Substitutions in a nanobody directed at a glutaredoxin domain

The target was a glutaredoxin domain-containing protein from Verrucomicrobiota.

Target sequence, possibly a single domain of the protein: MNKPILYIKQGCPWCVEALAYFEQKQLQLNVVDVRTDPSKMNDLLEVSGQSKTPTLKNGDFVVADFDLEEFEEALSQNPIEAKKLGF

Starting nanobody, numbered sequentially rather than by an antibody scheme: QVQLQESGGGLVQPGGSLRLSCAASGGNFSLSQMSWVRQAPGEGREWVSSIFWVSGSTFYADSVKGRFTIARDNVKNTLYLLMDSLKSDDTAVYYCAKGKRSDGGDEDRHWGQGTQVTVSS

The two are predicted to dock like this:
């Protein structure tokens, strides 16, 4: 059970964009909406040090508060993590 | 280098229509948020509309909802703003912009040179 976690807030346009991107990449995700569950907001704060979404976590790898250009740059700087995600 | 070139502006009567174009080159636009922003003389910049390239999601300022349509053409790498039911309040220079979330907003975006739209009775 090692699917990456994507933290989102319902209605966030950047989250909608990220979800569409990961669907096109066929990445299976655990999607967590932090707006509807305060304990999940606490998890996000612990993981990233901030309350911003979208944020992706895969094991110890975290990309917080990203747009897709920032996400792909993070992968380019972390090729082992990119490979774990199937990129 | 990102280059954005707006065109399609002009003089139009109230109630008229225009289509603005923004030719984009020199960068990766397939992951971008693209926007139209306008500035009337002596005013600050006003966000008009945005499109998110991957999802195709569109957003509009309340002042233009139902009158303006943002669109994209991936093959031509071109952004459009279709403006209908134009009013004198729509008179401005219109800019297209490529944004990044981490840039902090419109002030940090790549901008074109702008195209003048004048709505005059």
């Amino acid at each position: 059970m090692n699917k990456p976690i994507l933290y989102i807030k319902q209605g966030c346009p950047w989250c909608v964009e990220a979800l569409a991107y990961f669907e096109q990449k066929q990445l299976q995700l655990n999607v967590v909406d932090v707006r509807t569950d305060p304990s999940k907001m606490n998890d996000l704060l612990e993981v990233s040090g901030q309350s911003k979404t979208p944020t992706l976590k895969n094991g110890d790898f975290v990309v917080a508060d990203f747009d897709l250009e920032e996400f792909e740059e993070a992968l380019s700087q972390n090729p082992i993590e990119a490979k774990k995600l199937g990129f | 280098q990102v280059q954005l070139q707006e065109s399609g502006g002009g003089l139009v009567q109230p109630g008229g229509s225009l289509r603005l174009s923004c030719a984009a080159s020199g960068g990766n636009f397939s992951l971008s948020q693209m926007s139209w922003v306008r500035q009337a003389p002596g005013e600050g910049r006003e966000w008009v509309s945005s499109i998110f390239w991957v999802s195709g999601s569109t957003f509009y300022a309340d002042s233009v909802k139902g009158r303006f349509t943002i669109a994209r053409d991936n093959v031509k790498n071109t952004l459009y703003l279709l403006m209908d039911s134009l009013k004198s309040d729509d008179t401005a220079v219109y800019y297209c912009a490529k944004g990044k979330r981490s840039d902090g907003g419109d002030e940090d975006r790549h901008w074109g040179q702008g195209t003048q739209v004048t709505v005059s009775s």

All structures and binding outcomes described here were predicted by computation, not measured.

Step 1. The starting nanobody served as the template, the best design so far, and received the substitution S102K in CDR3. It could not be placed reliably on the target, so S102 had no known partners. The variant was predicted to bind about as strongly as the template. Its placement was also uncertain, and the added positive charge, having brought no evident benefit, was not kept.

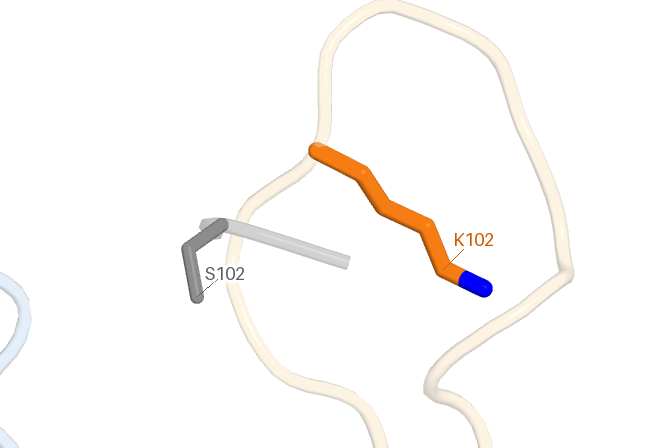
S102K in an overlay of the two binders, with the old side chain gray and the new one orange; target residues, blue in close-ups, are too distant to appear here. Each close-up shows one of several predicted models, with close polar atoms joined by dashes; the text counts only contacts that most of the models share.

Step 2. V54F and S55R changed neighboring CDR2 residues whose contacts were unknown. With this pair, the binder's predicted engagement with the target was impaired. No dependable complex emerged to show whether the aromatic ring, the long charged side chain or both were responsible, and the template stood.

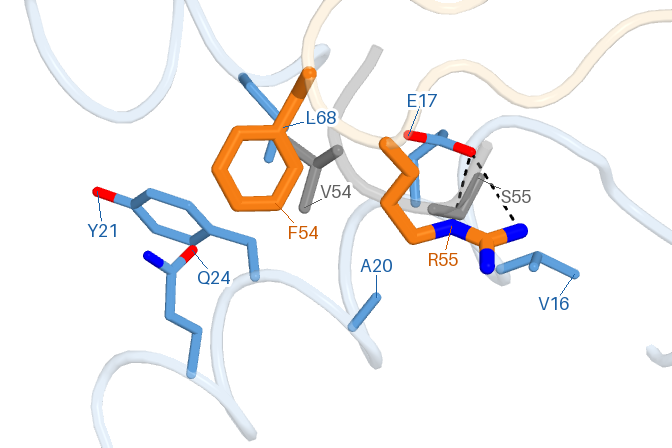
V54F and S55R, with target residues including E17, A20, Y21 and L68.

Step 3. R101W exchanged a CDR3 arginine, which had no established partner, for a large aromatic residue. The computed strength of binding shrank, so the arginine stayed. The tryptophan could not be located against the target either, although the loss suggested that the charge or flexibility of arginine was useful here.

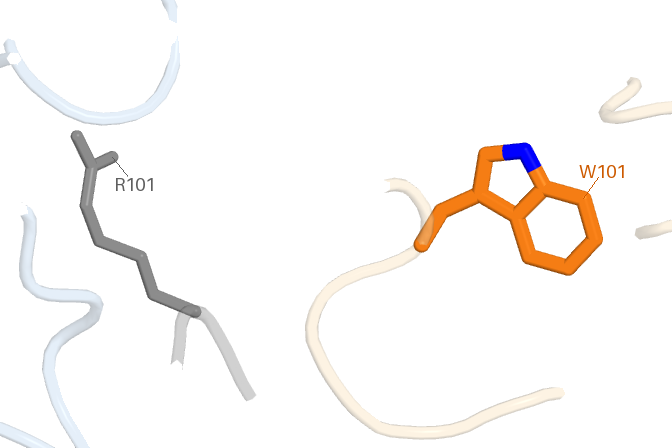
R101W, with the old binder laid onto the new pose and no target residue near enough to draw.

Step 4. F52R and V54W replaced two hydrophobic CDR2 residues of undetermined role, one with a charged side chain and the other with a much larger ring system. Modelled binding was weaker than in the template, and both were dropped. The variant's orientation on the target remained doubtful, leaving no structural explanation.

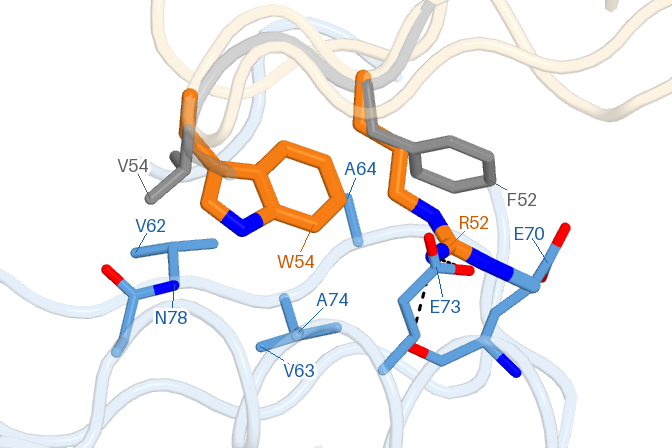
F52R and V54W in an overlay, with target residues including V62, A64, E70 and E73.

Step 5. K98Y and S102R removed a positive charge from the beginning of CDR3 and added one farther along, at positions with no assignable contacts. Predicted engagement was roughly preserved. The complex was still ill defined, and the two substitutions could have been individually neutral or have offset each other. Neither was carried forward.

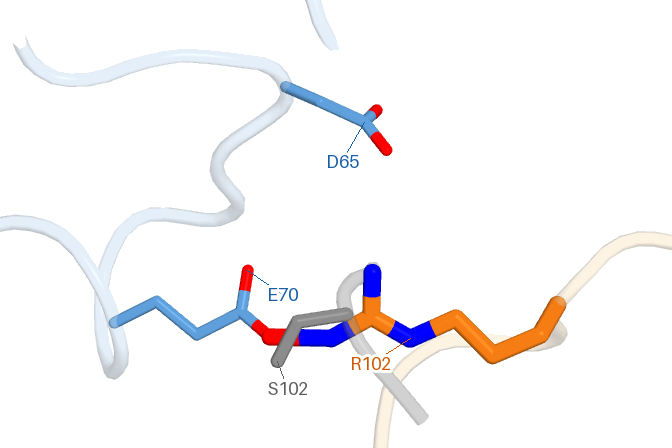
S102R in an overlay, with target residues D65 and E70.

Step 6. K100E and R101F replaced adjacent basic residues of CDR3, their partners unknown, with an acidic and an aromatic residue. The expected strength of binding fell, and the pair was discarded. No new contacts could be trusted, but the result agreed with step 3 in suggesting that this stretch benefited from positive charge, as would be reasonable against an acidic target.

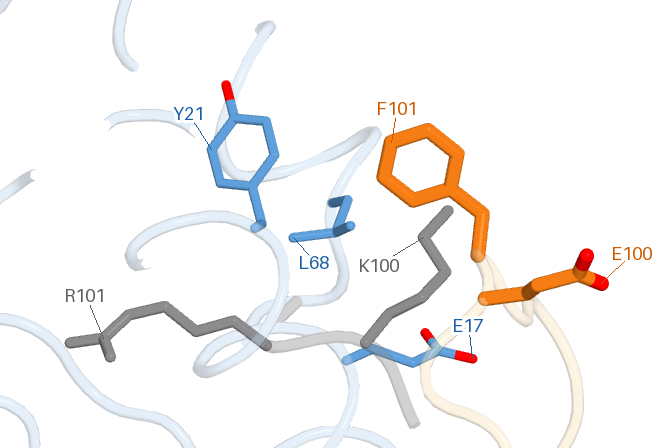
K100E and R101F in an overlay, with target residues E17, Y21 and L68.

Step 7. K98N put a short, neutral amide in place of a CDR3 lysine whose surroundings were unresolved. This variant was predicted to bind more weakly than the template and was set aside. It too lacked a credible placement. Lost charge or reach may have mattered, since the tolerated replacement in step 5 had used a larger residue and restored the charge elsewhere.

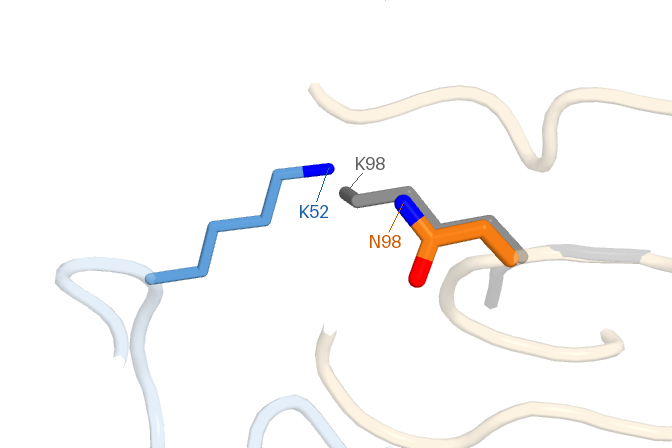
K98N in an overlay, with target residue K52.

Step 8. Q33V removed a polar group from CDR1, while V54L lengthened a hydrophobic side chain in CDR2. What the original residues touched was uncertain. When the binder took on both, its modelled engagement suffered. Without a reliable structure the loss could not be traced to either substitution, and the template was unchanged.

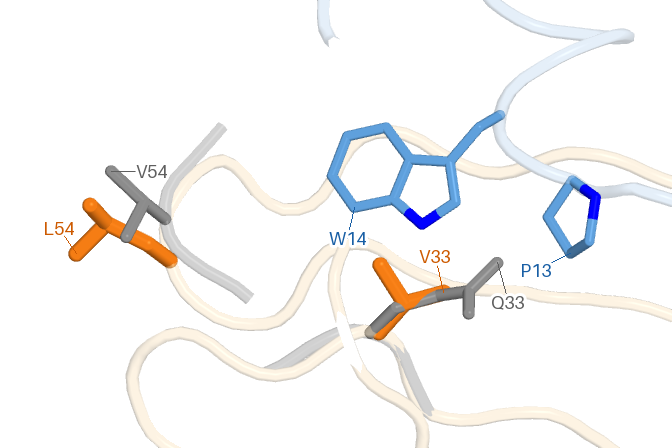
Q33V and V54L in an overlay, with target residues P13 and W14.

Step 9. L31I in CDR1 and F52W in CDR2 altered the shapes of two hydrophobic residues, again of unknown contacts. Computed binding strength declined, and neither was retained. The variant had no well-defined position on the target, but the outcome implied that keeping the chemical class was not enough at one or both sites.

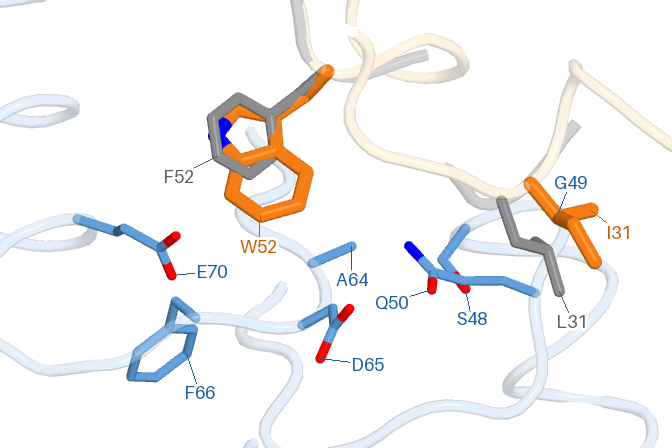
L31I and F52W in an overlay, with target residues including Q50, D65, F66 and E70.

Step 10. V54N made CDR2 position 54 polar with little change in size, the valine's partners still being undetermined. Predicted binding was weaker than in the template, so valine remained. No trustworthy contacts explained this. Every variant altering V54 had lost ground, consistent with a preference for a compact hydrophobic residue, although only this one tested the position alone.

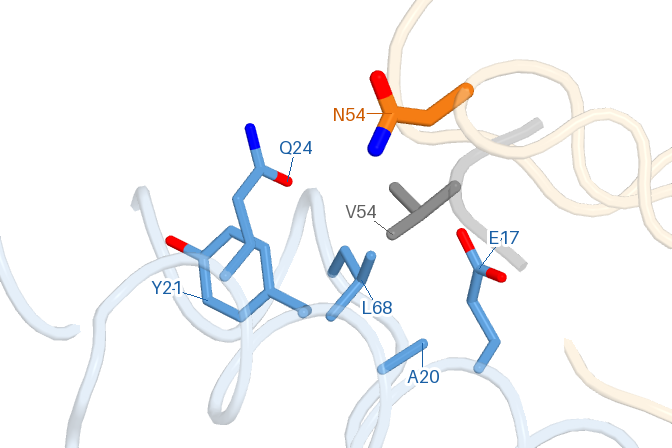
V54N, with target residues E17, A20, Y21, Q24 and L68.

Step 11. W53G removed the entire side chain of a CDR2 tryptophan that had no established contacts. The binder's predicted engagement was greatly enhanced. The complex could now be modelled with confidence, and the backbone of G53 formed a hydrogen bond to E17 on a target helix. The tryptophan had probably obstructed the approach of CDR2, or else glycine allowed a backbone conformation that suited the glutamate. The variant became the template.

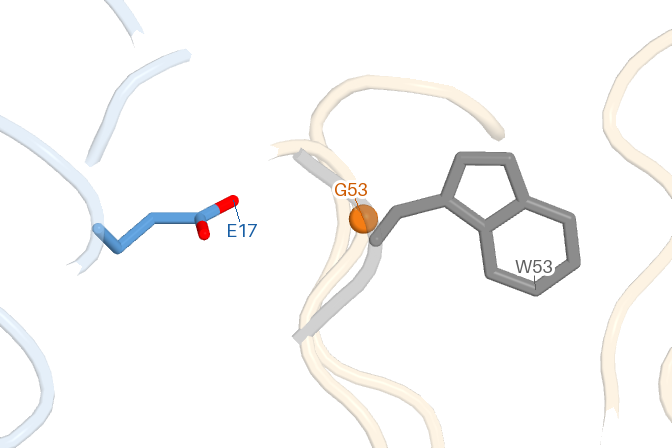
W53G, with target residue E17.

Step 12. Q33V was made alone on the new template, in which Q33 of CDR1 rested against target W14. The computed strength of binding persisted at about the same level. Valine also lay against W14, while elsewhere binder D108 came close to the similarly charged target E70. A small hydrophobic side chain apparently offered little over glutamine, or the repulsion cancelled what it did offer. Q33 was kept.

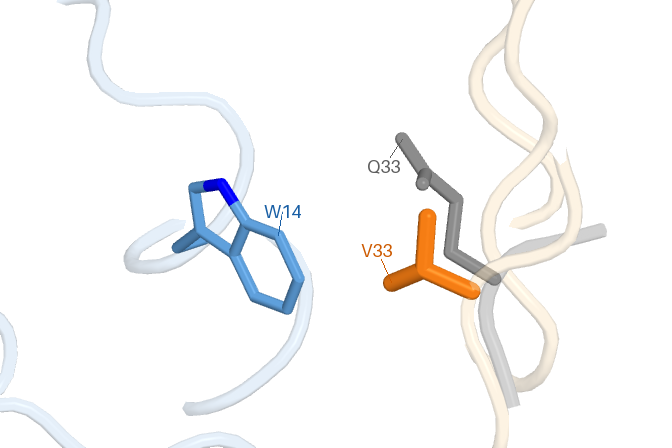
Q33V, with target residue W14.

Step 13. K98R changed the CDR3 lysine that formed a salt bridge with target E69. The variant was predicted to bind more strongly than the template. Arginine kept the salt bridge, and binder K100 exchanged a hydrogen bond to the backbone of target D65 for one to the backbone of target T53, while its own backbone bonded to target D67. Binder S32 lost its hydrogen bond to E69, and binder V54 lost contact with target Y21. The longer, broader arginine may have satisfied E69 while letting CDR3 settle better against the target's loops. R98 joined G53 in the template.

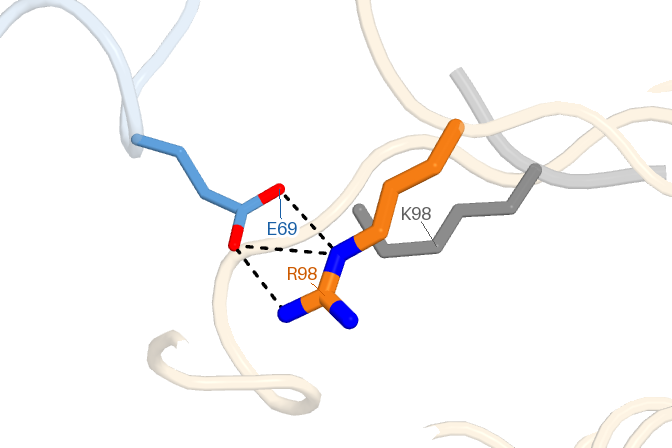
K98R, with target residue E69.

Step 14. G27P and Q33F were made together in CDR1, where G27 only grazed target E69 and Q33 lay against target W14. Predicted engagement was greatly enhanced. P27 remained at the fringe of E69, F33 packed against W14, and binder V54 regained its contact with target Y21. A phenyl ring offers tryptophan a broad, flat surface that glutamine and valine lack, which could explain the gain. Proline might also have stiffened the loop, however, and this step did not separate the two effects. Both entered the template.

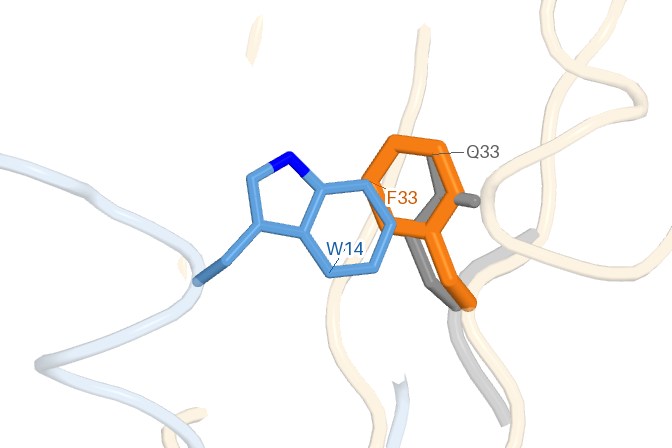
Q33F, with target residue W14.

Step 15. S32D altered a CDR1 serine lying against target E69, and F59L altered a CDR2 phenylalanine resting on target P13. The modelled strength of binding shrank sharply, and the pair was rejected. The nanobody could no longer be placed reliably. Aspartate would have brought a negative charge beside E69, and leucine would have removed a favorable pairing of an aromatic ring with proline. Either could have caused the loss.

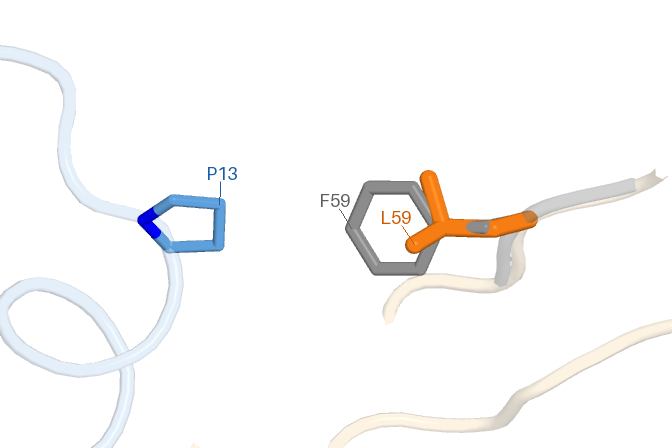
F59L, with the variant laid onto the template's pose beside target residue P13.

Step 16. P27L in CDR1 was combined with F52V in CDR2. P27 had only brushed target E69, whereas F52 had nestled against target P13, W14 and E17. Predicted binding was far weaker than in the template, which was retained. No convincing complex remained. Valine was probably too small to cover the surface under F52, although a contribution from the lost proline could not be excluded.

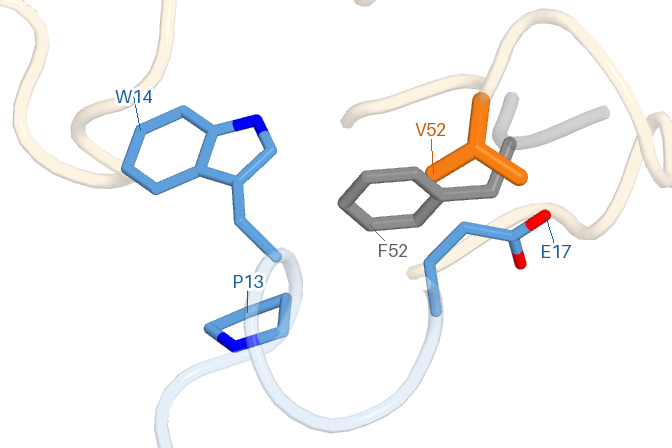
F52V, with target residues P13, W14 and E17.

Step 17. P27R and L31P both fell in CDR1, where P27 made marginal contact with target E69 and L31 sat among target Y21, L68 and E72. With these substitutions, expected engagement was severely impaired, and neither was kept. The variant's contacts could not be defined. Proline at position 31 may have both reduced hydrophobic packing and distorted the loop, but its effect was not separable from that of P27R.

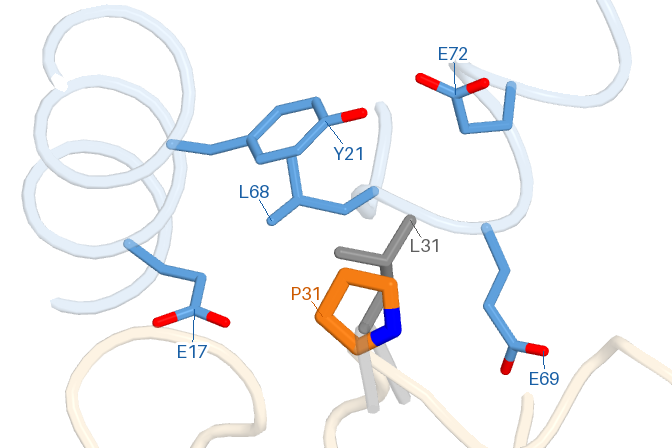
L31P laid onto the template's pose, with target residues including Y21, L68 and E72.

Step 18. G99Y introduced a large aromatic side chain at a CDR3 glycine in slight contact with target D67. Computed binding strength dropped steeply, so glycine stayed. The binding geometry became uncertain. Lying between binder R98 and K100, both of which engaged the target, this position probably had no room for a ring or needed the backbone freedom of glycine.

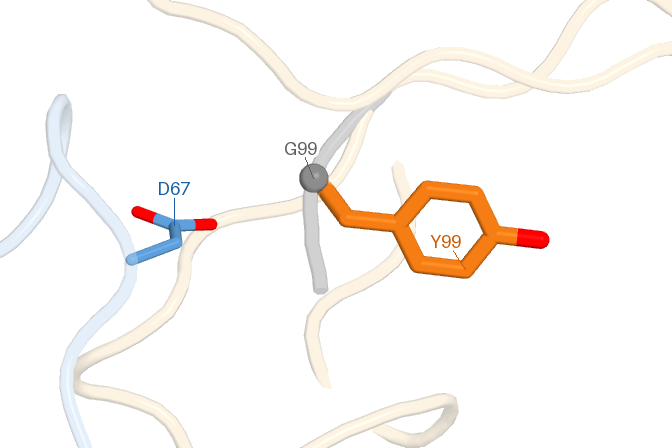
G99Y laid onto the template's pose, with target residue D67.

Step 19. F33I replaced the CDR1 ring that lay against target W14 with a branched aliphatic side chain. The variant was predicted to bind far more weakly than the template and was not adopted. Isoleucine still touched W14, so contact alone did not explain the difference. Together with the neutral result for valine in step 12, this suggested that W14 favored an aromatic partner over a merely hydrophobic one.

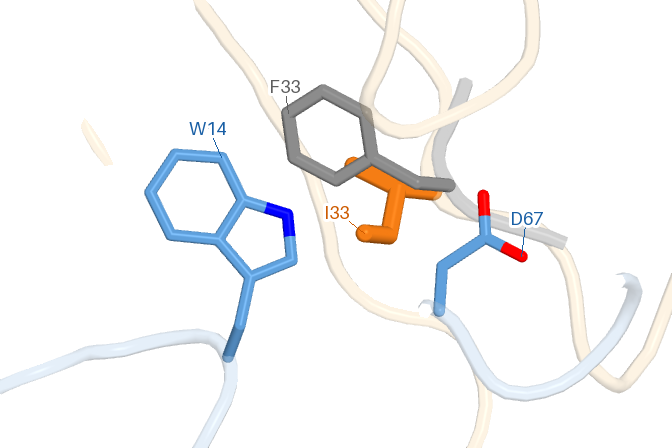
F33I, with target residues W14 and D67.

The best design overall was the template formed in step 14. It carried G27P, Q33F, W53G and K98R, had a confidently modelled interface, and was predicted to bind far better than the starting nanobody.

Final sequence: QVQLQESGGGLVQPGGSLRLSCAASGPNFSLSFMSWVRQAPGEGREWVSSIFGVSGSTFYADSVKGRFTIARDNVKNTLYLLMDSLKSDDTAVYYCARGKRSDGGDEDRHWGQGTQVTVSS

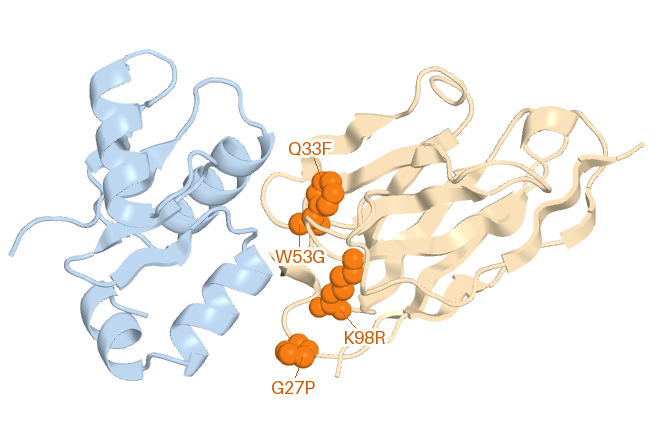
The whole final complex, with the target pale blue, the binder pale orange and the side chains that differ from the start shown as orange spheres.

Against the helices of this target, the predictions favored hydrophobic side chains of particular shapes. Aromatic residues at binder positions 33, 52 and 59 covered target P13 and W14, with the clearest evidence for phenylalanine at 33. Binder L31 and V54 supplied aliphatic packing around target Y21 and L68. Glycine was strongly preferred to tryptophan at binder position 53, in a segment where the backbones of G53, V54 and S55, along with the S55 side chain, hydrogen-bonded to target E17.

Against the target's acidic stretch from D65 to E70, the predictions favored positive charge at specific CDR3 positions. Binder R98 paired with target E69 and did better than lysine, binder K100 paired with target D65 while lying against W14 and D67, and binder R101 bridged target D65 and E70. An extra charge at binder position 102 gave no predicted advantage in the starting design.

The predictions argued against bulk at binder positions 53 and 99, an aliphatic replacement for F33 and, in the starting design, asparagine at 54 or 98 and tryptophan at 101. With less certainty, because these substitutions were tested only in pairs, they also disfavored proline at 31, an acid at 32 beside target E69, and smaller side chains at 52 and 59.